The target is the bacterial large ribosomal subunit protein bL25.

Target sequence: METVGLTVSSRTTTGKGYARSLRREGRIPGILYGPNRESVLLSVYGRELQQTFQSGSGENVIFKLFIDGEENAPQMAMVKELQVTPVTQEYVHVDFYEISLDKPIEVDVPLVLTGKSIGGEQGGIVQLIRKEIEVSCLPMDIPETIQIDISDLDIGDSLHIADIAVGEKISVLADTNYTVVTVLAPIIVVEEEEEAEEVGEAGEEEKEEEAEGAAE

Starting binder sequence: QEEEKLFRFMKRILHKIKDYDELRLKFYEYLRKNGLRPSRRAQRIRRRIRRMWLRIQRRRRRRRQ

Predicted starting complex, target first:
Amino acid sequence: METVGLTVSSRTTTGKGYARSLRREGRIPGILYGPNRESVLLSVYGRELQQTFQSGSGENVIFKLFIDGEENAPQMAMVKELQVTPVTQEYVHVDFYEISLDKPIEVDVPLVLTGKSIGGEQGGIVQLIRKEIEVSCLPMDIPETIQIDISDLDIGDSLHIADIAVGEKISVLADTNYTVVTVLAPIIVVEEEEEAEEVGEAGEEEKEEEAEGAAE
Amino acid sequence: QEEEKLFRFMKRILHKIKDYDELRLKFYEYLRKNGLRPSRRAQRIRRRIRRMWLRIQRRRRRRRQ
């Protein structure tokens, strides 16, 4: 709802050596782009950017960008992508998208489950398939979260994207009616005196595509 | 359809791109000129193109070393 001011600097110098130099000074490279402007390469203080996200609004913060100290014509923008290092969680690059307060934009909004599932109380596993959904709405109408009541879900039930209730000012963007929440049957456990089967952890490691940020 | 054309365009110029800033500039310029929104799918394409570009840069660096 409230906007946050951020002073940024335009830049023309590029390259991985320069980007590393910026990061040593506590700054990160960025870009501002939009439908009605040519893109501008930016330099942003990482600490200031981080403080805005720590204020609890998540990634859907509306910024007033003061480019090169220009106080008379701030650029309204939102962060569309933020690259962080996988190990240190330090910011690598930020992409700002120019917005207009009177035009809809597409954003991802987190889902929050509410209530206690009938199936979940019977030992079922409640699985959130999508943690965020993409919506279109005016910037000032962006909800912080979308709550999904799962109280009526039993084992074997699911909620699909079409079942999610949003306000009149918010349109859900979906190509298909994909599943959002499902309640799975419980894992059958051989009780009584179960033989401890939990010793053989196979070292199931989850490897995401994480190399992109480190090379530049 | 439109995303496929975006991918082919970026793939065609990939060898000429010198740094990631230029890659971003070309990518976002294409979106603007073609009236495309920066959707989830478009951003996935940009990241895919970046990975391809990094492989090319890694190969060039090894040849100079």

All structures and effects on binding described here are computed predictions, not measurements.

How does the starting binder respond to phenylalanine in place of Glu3, serine in place of Arg40 and phenylalanine in place of Arg46?

Prediction: A large predicted loss, so the starting design remains the current lead. Arg46 gives up its salt bridge to target Glu81. Ser40 trades arginine's salt bridge with target Asp108 for hydrogen bonds to Asp108 and Glu134, while position 3 has no lasting contact either way. The binder also shifts, bringing its Tyr20 against target Gln83 and His93. These contacts do not single out a cause.

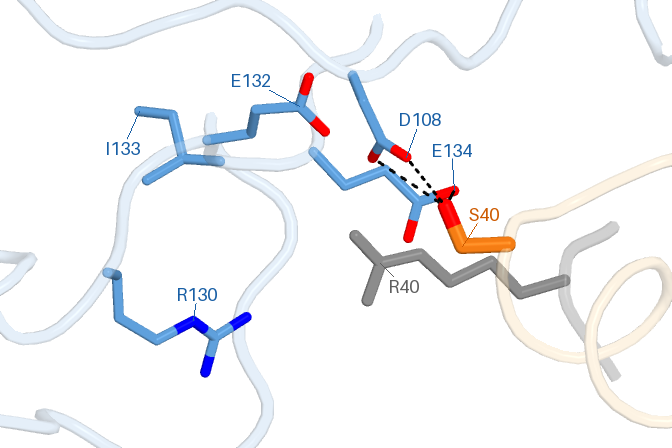
Serine in place of binder Arg40 near target Asp108, Arg130 and Glu134, with the old side chain gray, the new one orange and target residues blue. These views use one predicted model apiece and draw its polar contacts as dashes; the text goes by what most predictions agree on, which may be fewer bonds.

What happens with glutamine in place of Asp19, tryptophan in place of Leu25 and leucine in place of Tyr28?

Prediction: The predicted loss is large, and the variant cannot be placed reliably on the target. In the current lead, Asp19 hydrogen-bonds to target Thr14, Leu25 rests against target Ile31, Ser39 and Leu41, and Tyr28 lies against target Ile31 and Tyr33 while hydrogen-bonding to Asp95. Resizing both side chains on this largely nonpolar patch plausibly spoils the fit.

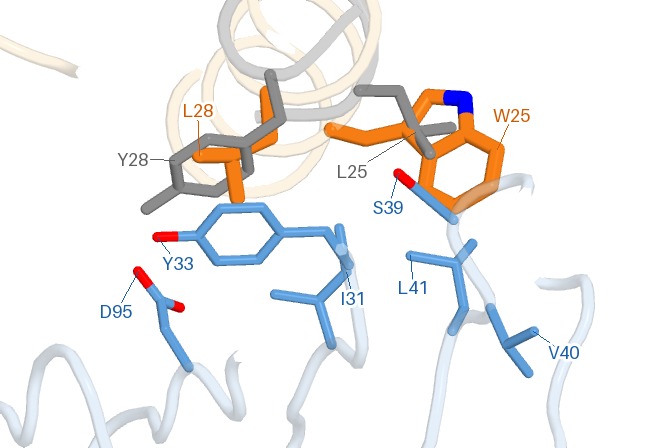
Tryptophan in place of binder Leu25 and leucine in place of Tyr28, with target Ile31, Tyr33, Leu41 and Asp95.

What follows from lysine in place of Glu2, glutamate in place of Ile13 and methionine in place of Gln43?

Prediction: Predicted binding is about the same, and the variant is not kept. Positions 2 and 13, in the binder's first helix, make no lasting target contact. Met43 loses glutamine's hydrogen bond to target Tyr33 and only grazes Glu81. New contacts may compensate: binder Pro38 meets target Lys80, and binder Arg46 pairs with target Asp95.

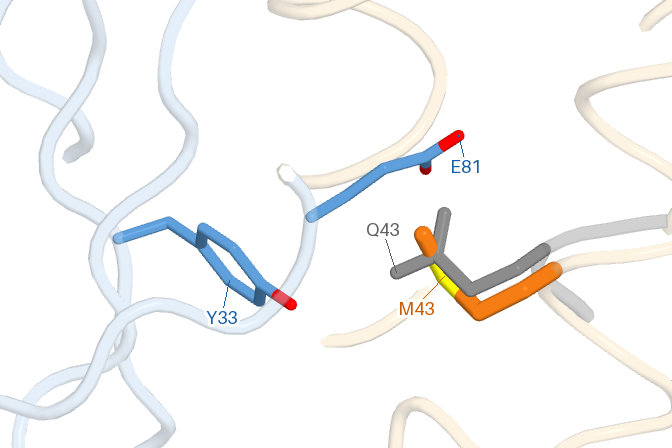
Methionine in place of binder Gln43, with target Tyr33 and Glu81.

How does a variant fare with leucine in place of Asp19, glutamate in place of Leu25 and lysine in place of Arg46?

Prediction: It suffers a large predicted loss, with no dependable bound arrangement. Leucine cannot reproduce Asp19's side-chain hydrogen bond to target Thr14, and glutamate brings a charge where Leu25 meets target Ile31 and Leu41. Burying a charge is costly, which makes Glu25 a likely contributor. Lys46 retains the positive charge that pairs with target Glu81 in the current lead.

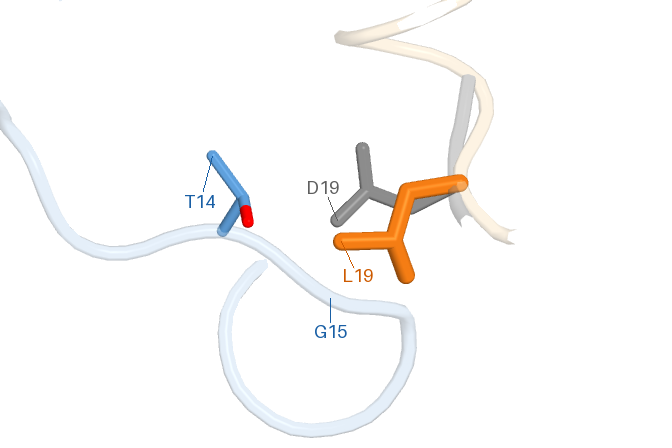
Leucine in place of binder Asp19, with target Thr14 and Gly15.

What is the effect of glutamate in place of Ile13 together with serine in place of Arg40?

Prediction: There is little predicted change, and the current lead stands. Arg40 forms a salt bridge with target Asp108 and a hydrogen bond to the backbone of Glu132, but sits near the target's positive Arg130. In a shifted pose, Ser40 hydrogen-bonds to target Asp108 and Glu134, so relief from repulsion may balance the lost bonds. Position 13 stays out of contact.

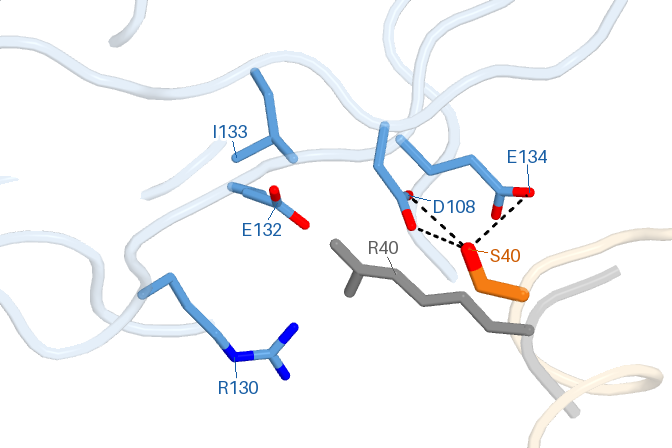
Serine in place of binder Arg40, with target Asp108, Arg130, Glu132 and Glu134.

What comes of tryptophan in place of Tyr28 and asparagine in place of Arg51?

Prediction: The pair brings a large predicted loss. Trp28 still lies against target Ile31, Tyr33 and Asp95, but lacks tyrosine's hydrogen bond to Asp95. The binder moves, its Arg24 stops packing against target Asp95, and its Gln43 loses the bond to target Tyr33. Since position 51 has no lasting contact, the bulkier ring and missing hydroxyl at 28 are the likelier cause.

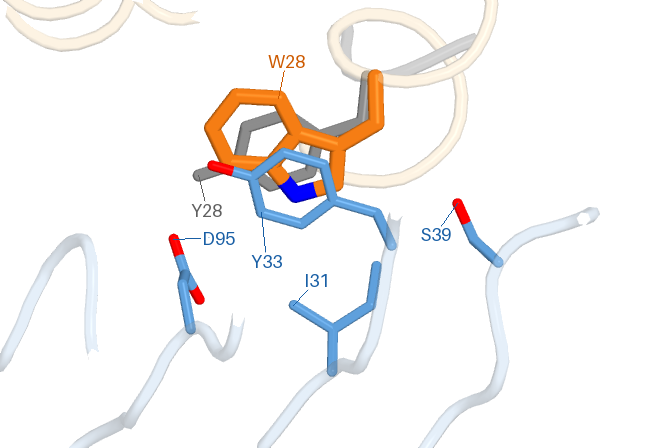
Tryptophan in place of binder Tyr28, with target Ile31, Tyr33, Ser39 and Asp95.

How does the binder do with aspartate in place of Leu25, lysine in place of Pro38 and leucine in place of Arg51?

Prediction: A large predicted loss results, and the binder's placement becomes uncertain. Aspartate is a poor chemical match for target Ile31 and Leu41, which Leu25 covers. Lysine replaces a rigid loop proline that rests on target Tyr33 and Tyr97. Either could be responsible, while Arg51 has no lasting contact to lose.

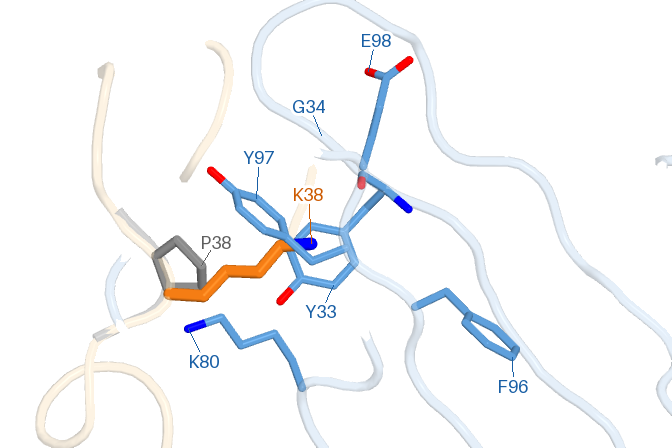
Lysine in place of binder Pro38, overlaid on the current lead's pose, with target Tyr33, Lys80 and Tyr97.

What happens with methionine in place of Leu31, serine in place of Arg40 and valine in place of Ile56?

Prediction: This is a predicted gain, and all three replacements pass into the current lead. Ser40 again hydrogen-bonds to target Asp108 and Glu134, with its backbone also bonding to Glu134. As the pose shifts, binder Pro38 settles against target Lys80 and binder Arg41 loses its salt bridge to target Asp175. Positions 31 and 56 make no lasting target contact. Because Ser40 brings no gain in the earlier variants, the credit belongs to the combination.

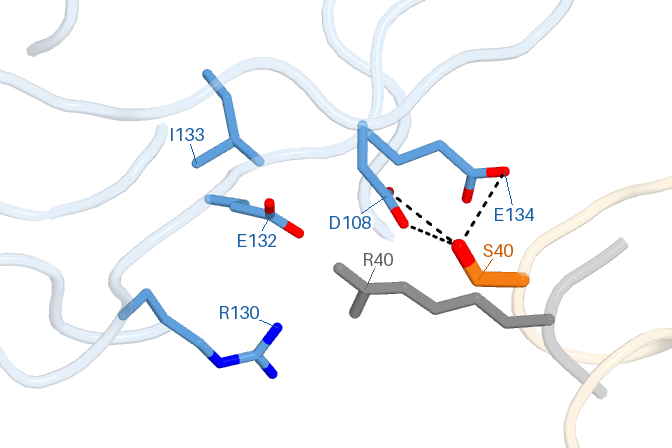
Serine in place of binder Arg40, beside target Asp108, Arg130 and Glu134.

What follows from glutamate in place of Tyr20 and glutamate in place of Lys33?

Prediction: The variant shows a predicted gain and becomes the current lead. Tyr20 lies against target Gln83 and hydrogen-bonds to it, whereas Glu20 hardly reaches it. Binder position 33 has no lasting contact before or after. The contacts do not explain the gain, although a lower net charge on this very positive binder may play a part.

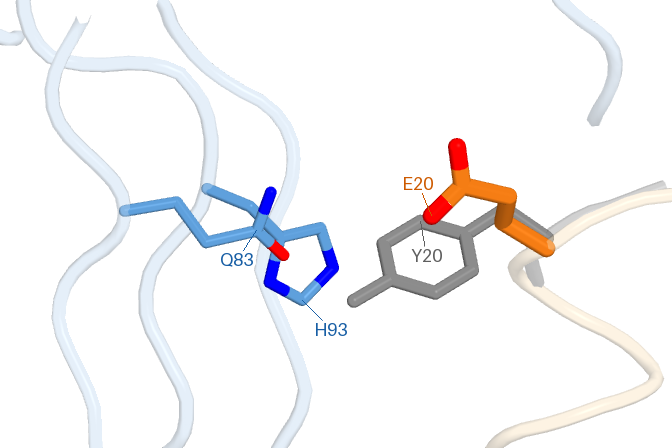
Glutamate in place of binder Tyr20, with target Gln83 and His93.

How does the current lead respond to tyrosine in place of Phe9, methionine in place of Gln43 and alanine in place of Arg63?

Prediction: Predicted binding holds roughly level, and none of these is carried forward. Met43 brushes target Tyr33 and Glu81 without glutamine's hydrogen bond to Tyr33, and binder Arg47 loses its salt bridge to target Glu81. Both interactions seem dispensable here. Positions 9 and 63 remain outside the interface.

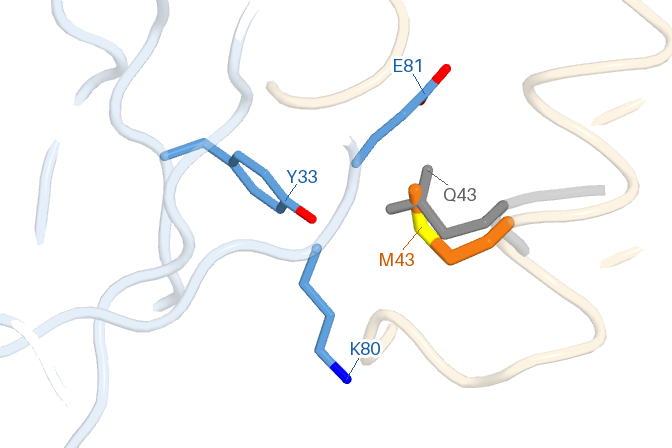
Methionine in place of binder Gln43, with target Tyr33, Lys80 and Glu81.

What is the effect of methionine in place of Gln43 with phenylalanine in place of Arg46?

Prediction: Neither a predicted gain nor a loss emerges, so the current lead stays. The hydrogen bond from position 43 to target Tyr33 disappears, and Phe46 leans on target Glu81 where arginine forms a salt bridge. Binder Arg50 picks up packing and a hydrogen bond with target Gln83, which may offset these changes.

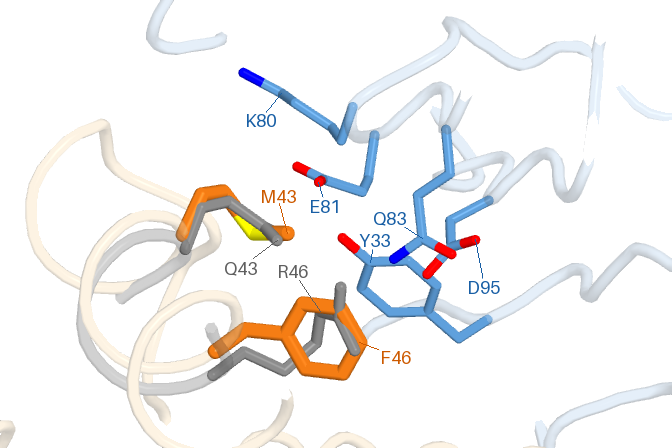
Phenylalanine in place of binder Arg46 and methionine in place of Gln43, with target Tyr33, Lys80, Glu81 and Gln83.

What comes of methionine in place of Gln43 with isoleucine in place of Arg60?

Prediction: The variant is about even with the current lead and is set aside. Met43 makes only glancing contact with target Tyr33, and position 60 has no lasting partner. Binder Ser40 loses a hydrogen bond to target Glu134, and binder Arg47 its salt bridge to target Glu81, suggesting some slack in these polar contacts.

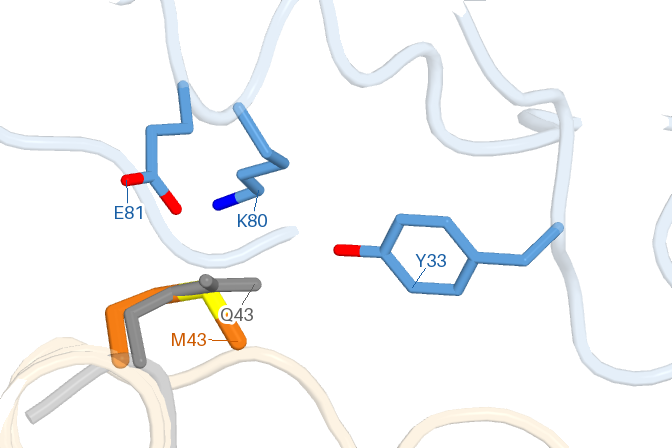
Methionine in place of binder Gln43, beside target Tyr33, Lys80 and Glu81.

How does a variant fare with phenylalanine in place of Glu3 and glutamine in place of Arg64?

Prediction: No appreciable change is predicted, and the current lead is retained. Both positions lie near the ends of the binder, without lasting target contact before or after, which probably accounts for their tolerance. Binder Ser40 again drops a hydrogen bond to target Glu134 at no evident cost.

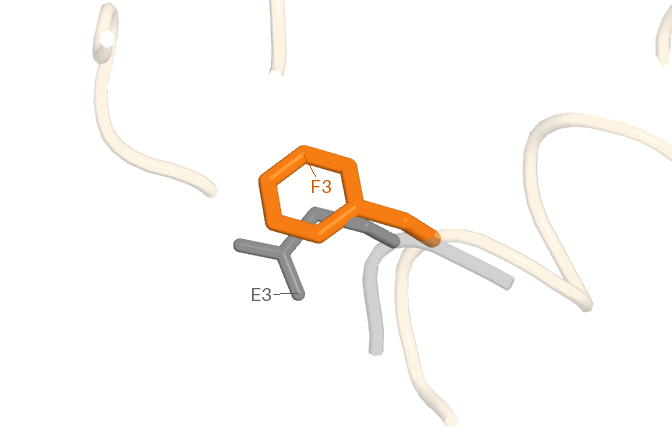
Phenylalanine in place of binder Glu3, with no target residue near enough to be drawn.

What happens with lysine in place of Arg41 and asparagine in place of Arg46?

Prediction: Modelled binding is essentially unchanged, and neither replacement is kept. Arg41's salt bridge to target Asp175, present again in the current lead, vanishes with lysine. Asn46 only skims target Glu81 and Asp95. Binder Arg47 also lets go of Glu81, but binder Arg50 takes up that salt bridge, so the arginines along this helix may stand in for one another.

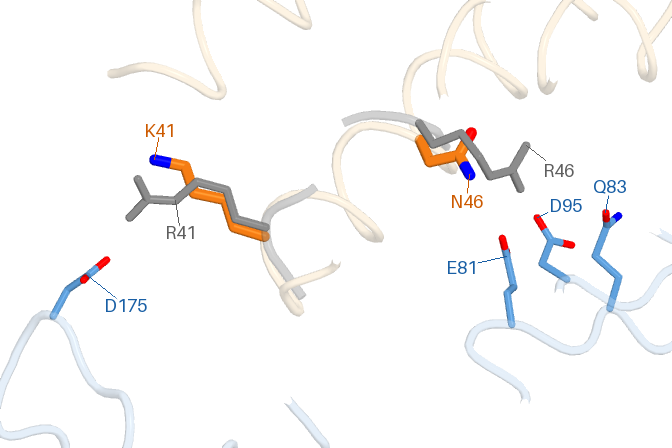
Asparagine in place of binder Arg46 and lysine in place of Arg41, with target Glu81, Asp95 and Asp175.

What follows from phenylalanine in place of Arg32 and glutamate in place of Gln43?

Prediction: Together they produce a large predicted loss. Phe32 spreads over target Tyr33, Gly34, Pro35 and Tyr97, but cannot make arginine's hydrogen bond to the backbone of target Arg37. Glu43 loses the bond to target Tyr33, and the backbone of binder Pro38 loses one to target Lys80. Methionine at 43 shows that the Tyr33 bond can be spared, so suspicion falls on removing Arg32 or on adding a negative charge near target Glu81.

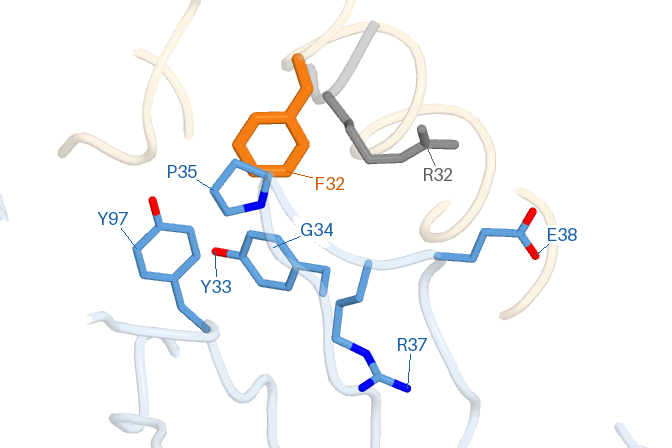
Phenylalanine in place of binder Arg32, with target Tyr33, Pro35, Arg37 and Tyr97.

How does the binder do with serine in place of Asp19, lysine in place of Arg32 and lysine in place of Pro38?

Prediction: The outcome is a large predicted loss. Ser19 lacks aspartate's hydrogen bond to target Thr14. Lys32 preserves arginine's contacts and adds a salt bridge to target Glu38. Lys38 keeps the packing and hydrogen-bonds to target Tyr33, but loses the backbone bond to target Lys80 and puts a like charge beside it. Binder Arg37 also loses its bond to the backbone of target Pro104. Positions 19 and 38 seem the likelier sources of trouble.

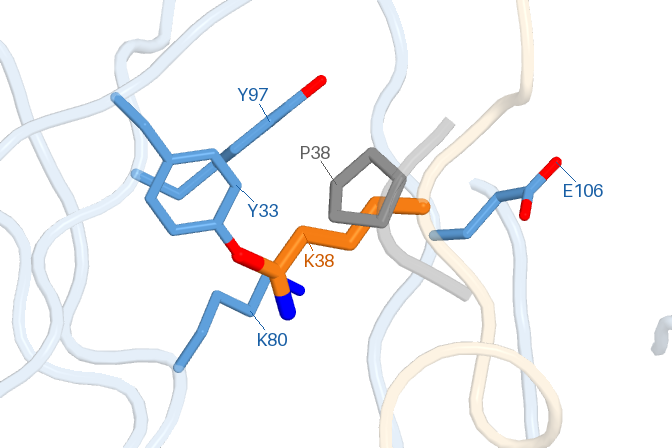
Lysine in place of binder Pro38, with target Tyr33, Lys80, Tyr97 and Glu106.

What is the effect of glutamate in place of Asp19, glutamate in place of Pro38 and methionine in place of Arg46?

Prediction: A predicted loss leaves the current lead as it is. Glu19 misses the hydrogen bond to target Thr14, and Met46 loses contact with target Glu81. Glu38 packs much as proline does and bonds to target Tyr33, but lacks the backbone bond to target Lys80. Binder Arg37 loses contacts with target Pro104 and Glu106. With either charge at 38 accompanying a loss, proline's shaping of the loop may be what matters, though no variant isolates it.

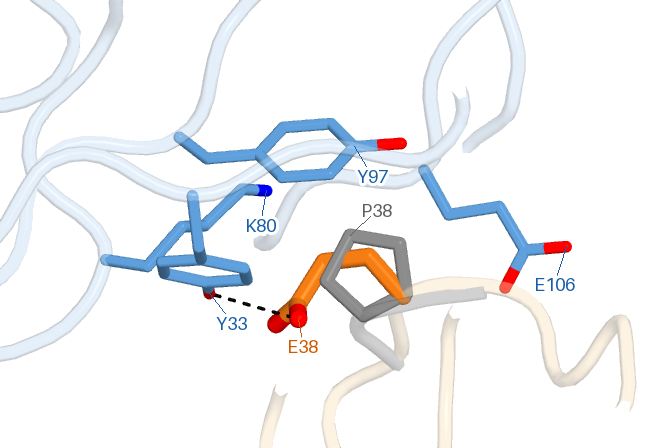
Glutamate in place of binder Pro38, with target Tyr33, Lys80, Tyr97 and Glu106.

The best design overall carries glutamate in place of Tyr20, methionine in place of Leu31, glutamate in place of Lys33, serine in place of Arg40 and valine in place of Ile56. It shows a large predicted gain over the start, with a confidently modelled interface.

Final binder sequence: QEEEKLFRFMKRILHKIKDEDELRLKFYEYMRENGLRPSSRAQRIRRRIRRMWLRVQRRRRRRRQ

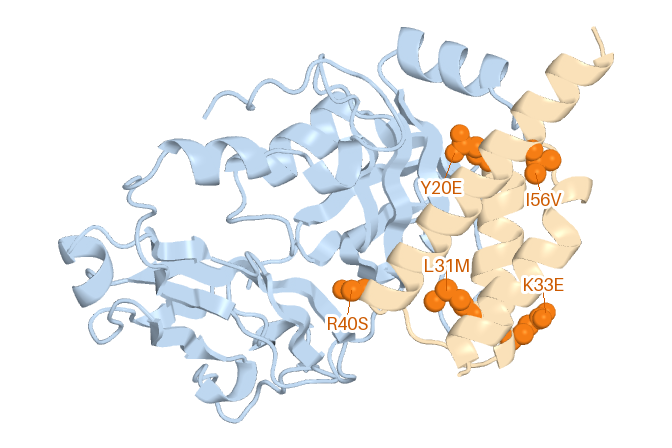
The whole final complex, with the target pale blue, the binder pale orange and side chains that differ from the start as orange spheres.

Against bL25, the predictions favor a binder whose second helix covers target Ile31, Tyr33 and Leu41, with a medium-sized nonpolar side chain such as Leu25 and a hydroxyl-bearing ring, Tyr28, that reaches target Asp95. Polar residues frame this patch: binder Asp19 bonds to target Thr14, and binder Arg32 donates a hydrogen bond to the target's backbone. Binder Asp21, Arg24 and Arg37 form salt bridges with target Arg11, Asp95 and Glu106 respectively, although no variant tests them.

Beyond that helix, the predictions favor proline at binder position 38, against target Tyr33, Lys80 and Tyr97. A small polar serine at 40 suits target Asp108 and Glu134, though its predicted gain appears only alongside Met31 and Val56. Glutamates at 20 and 33 are favored as a pair. Binder positions 41, 43 and 46 can give up their polar contacts in some combinations, and replacements in the first helix or near the chain's end bring no predicted gain.

The changes to avoid, each seen only alongside other replacements, are a negative charge or a bulky ring at binder position 25, loss of the tyrosine at 28, a charged residue at 38, replacement of Asp19, and phenylalanine at 32 combined with glutamate at 43.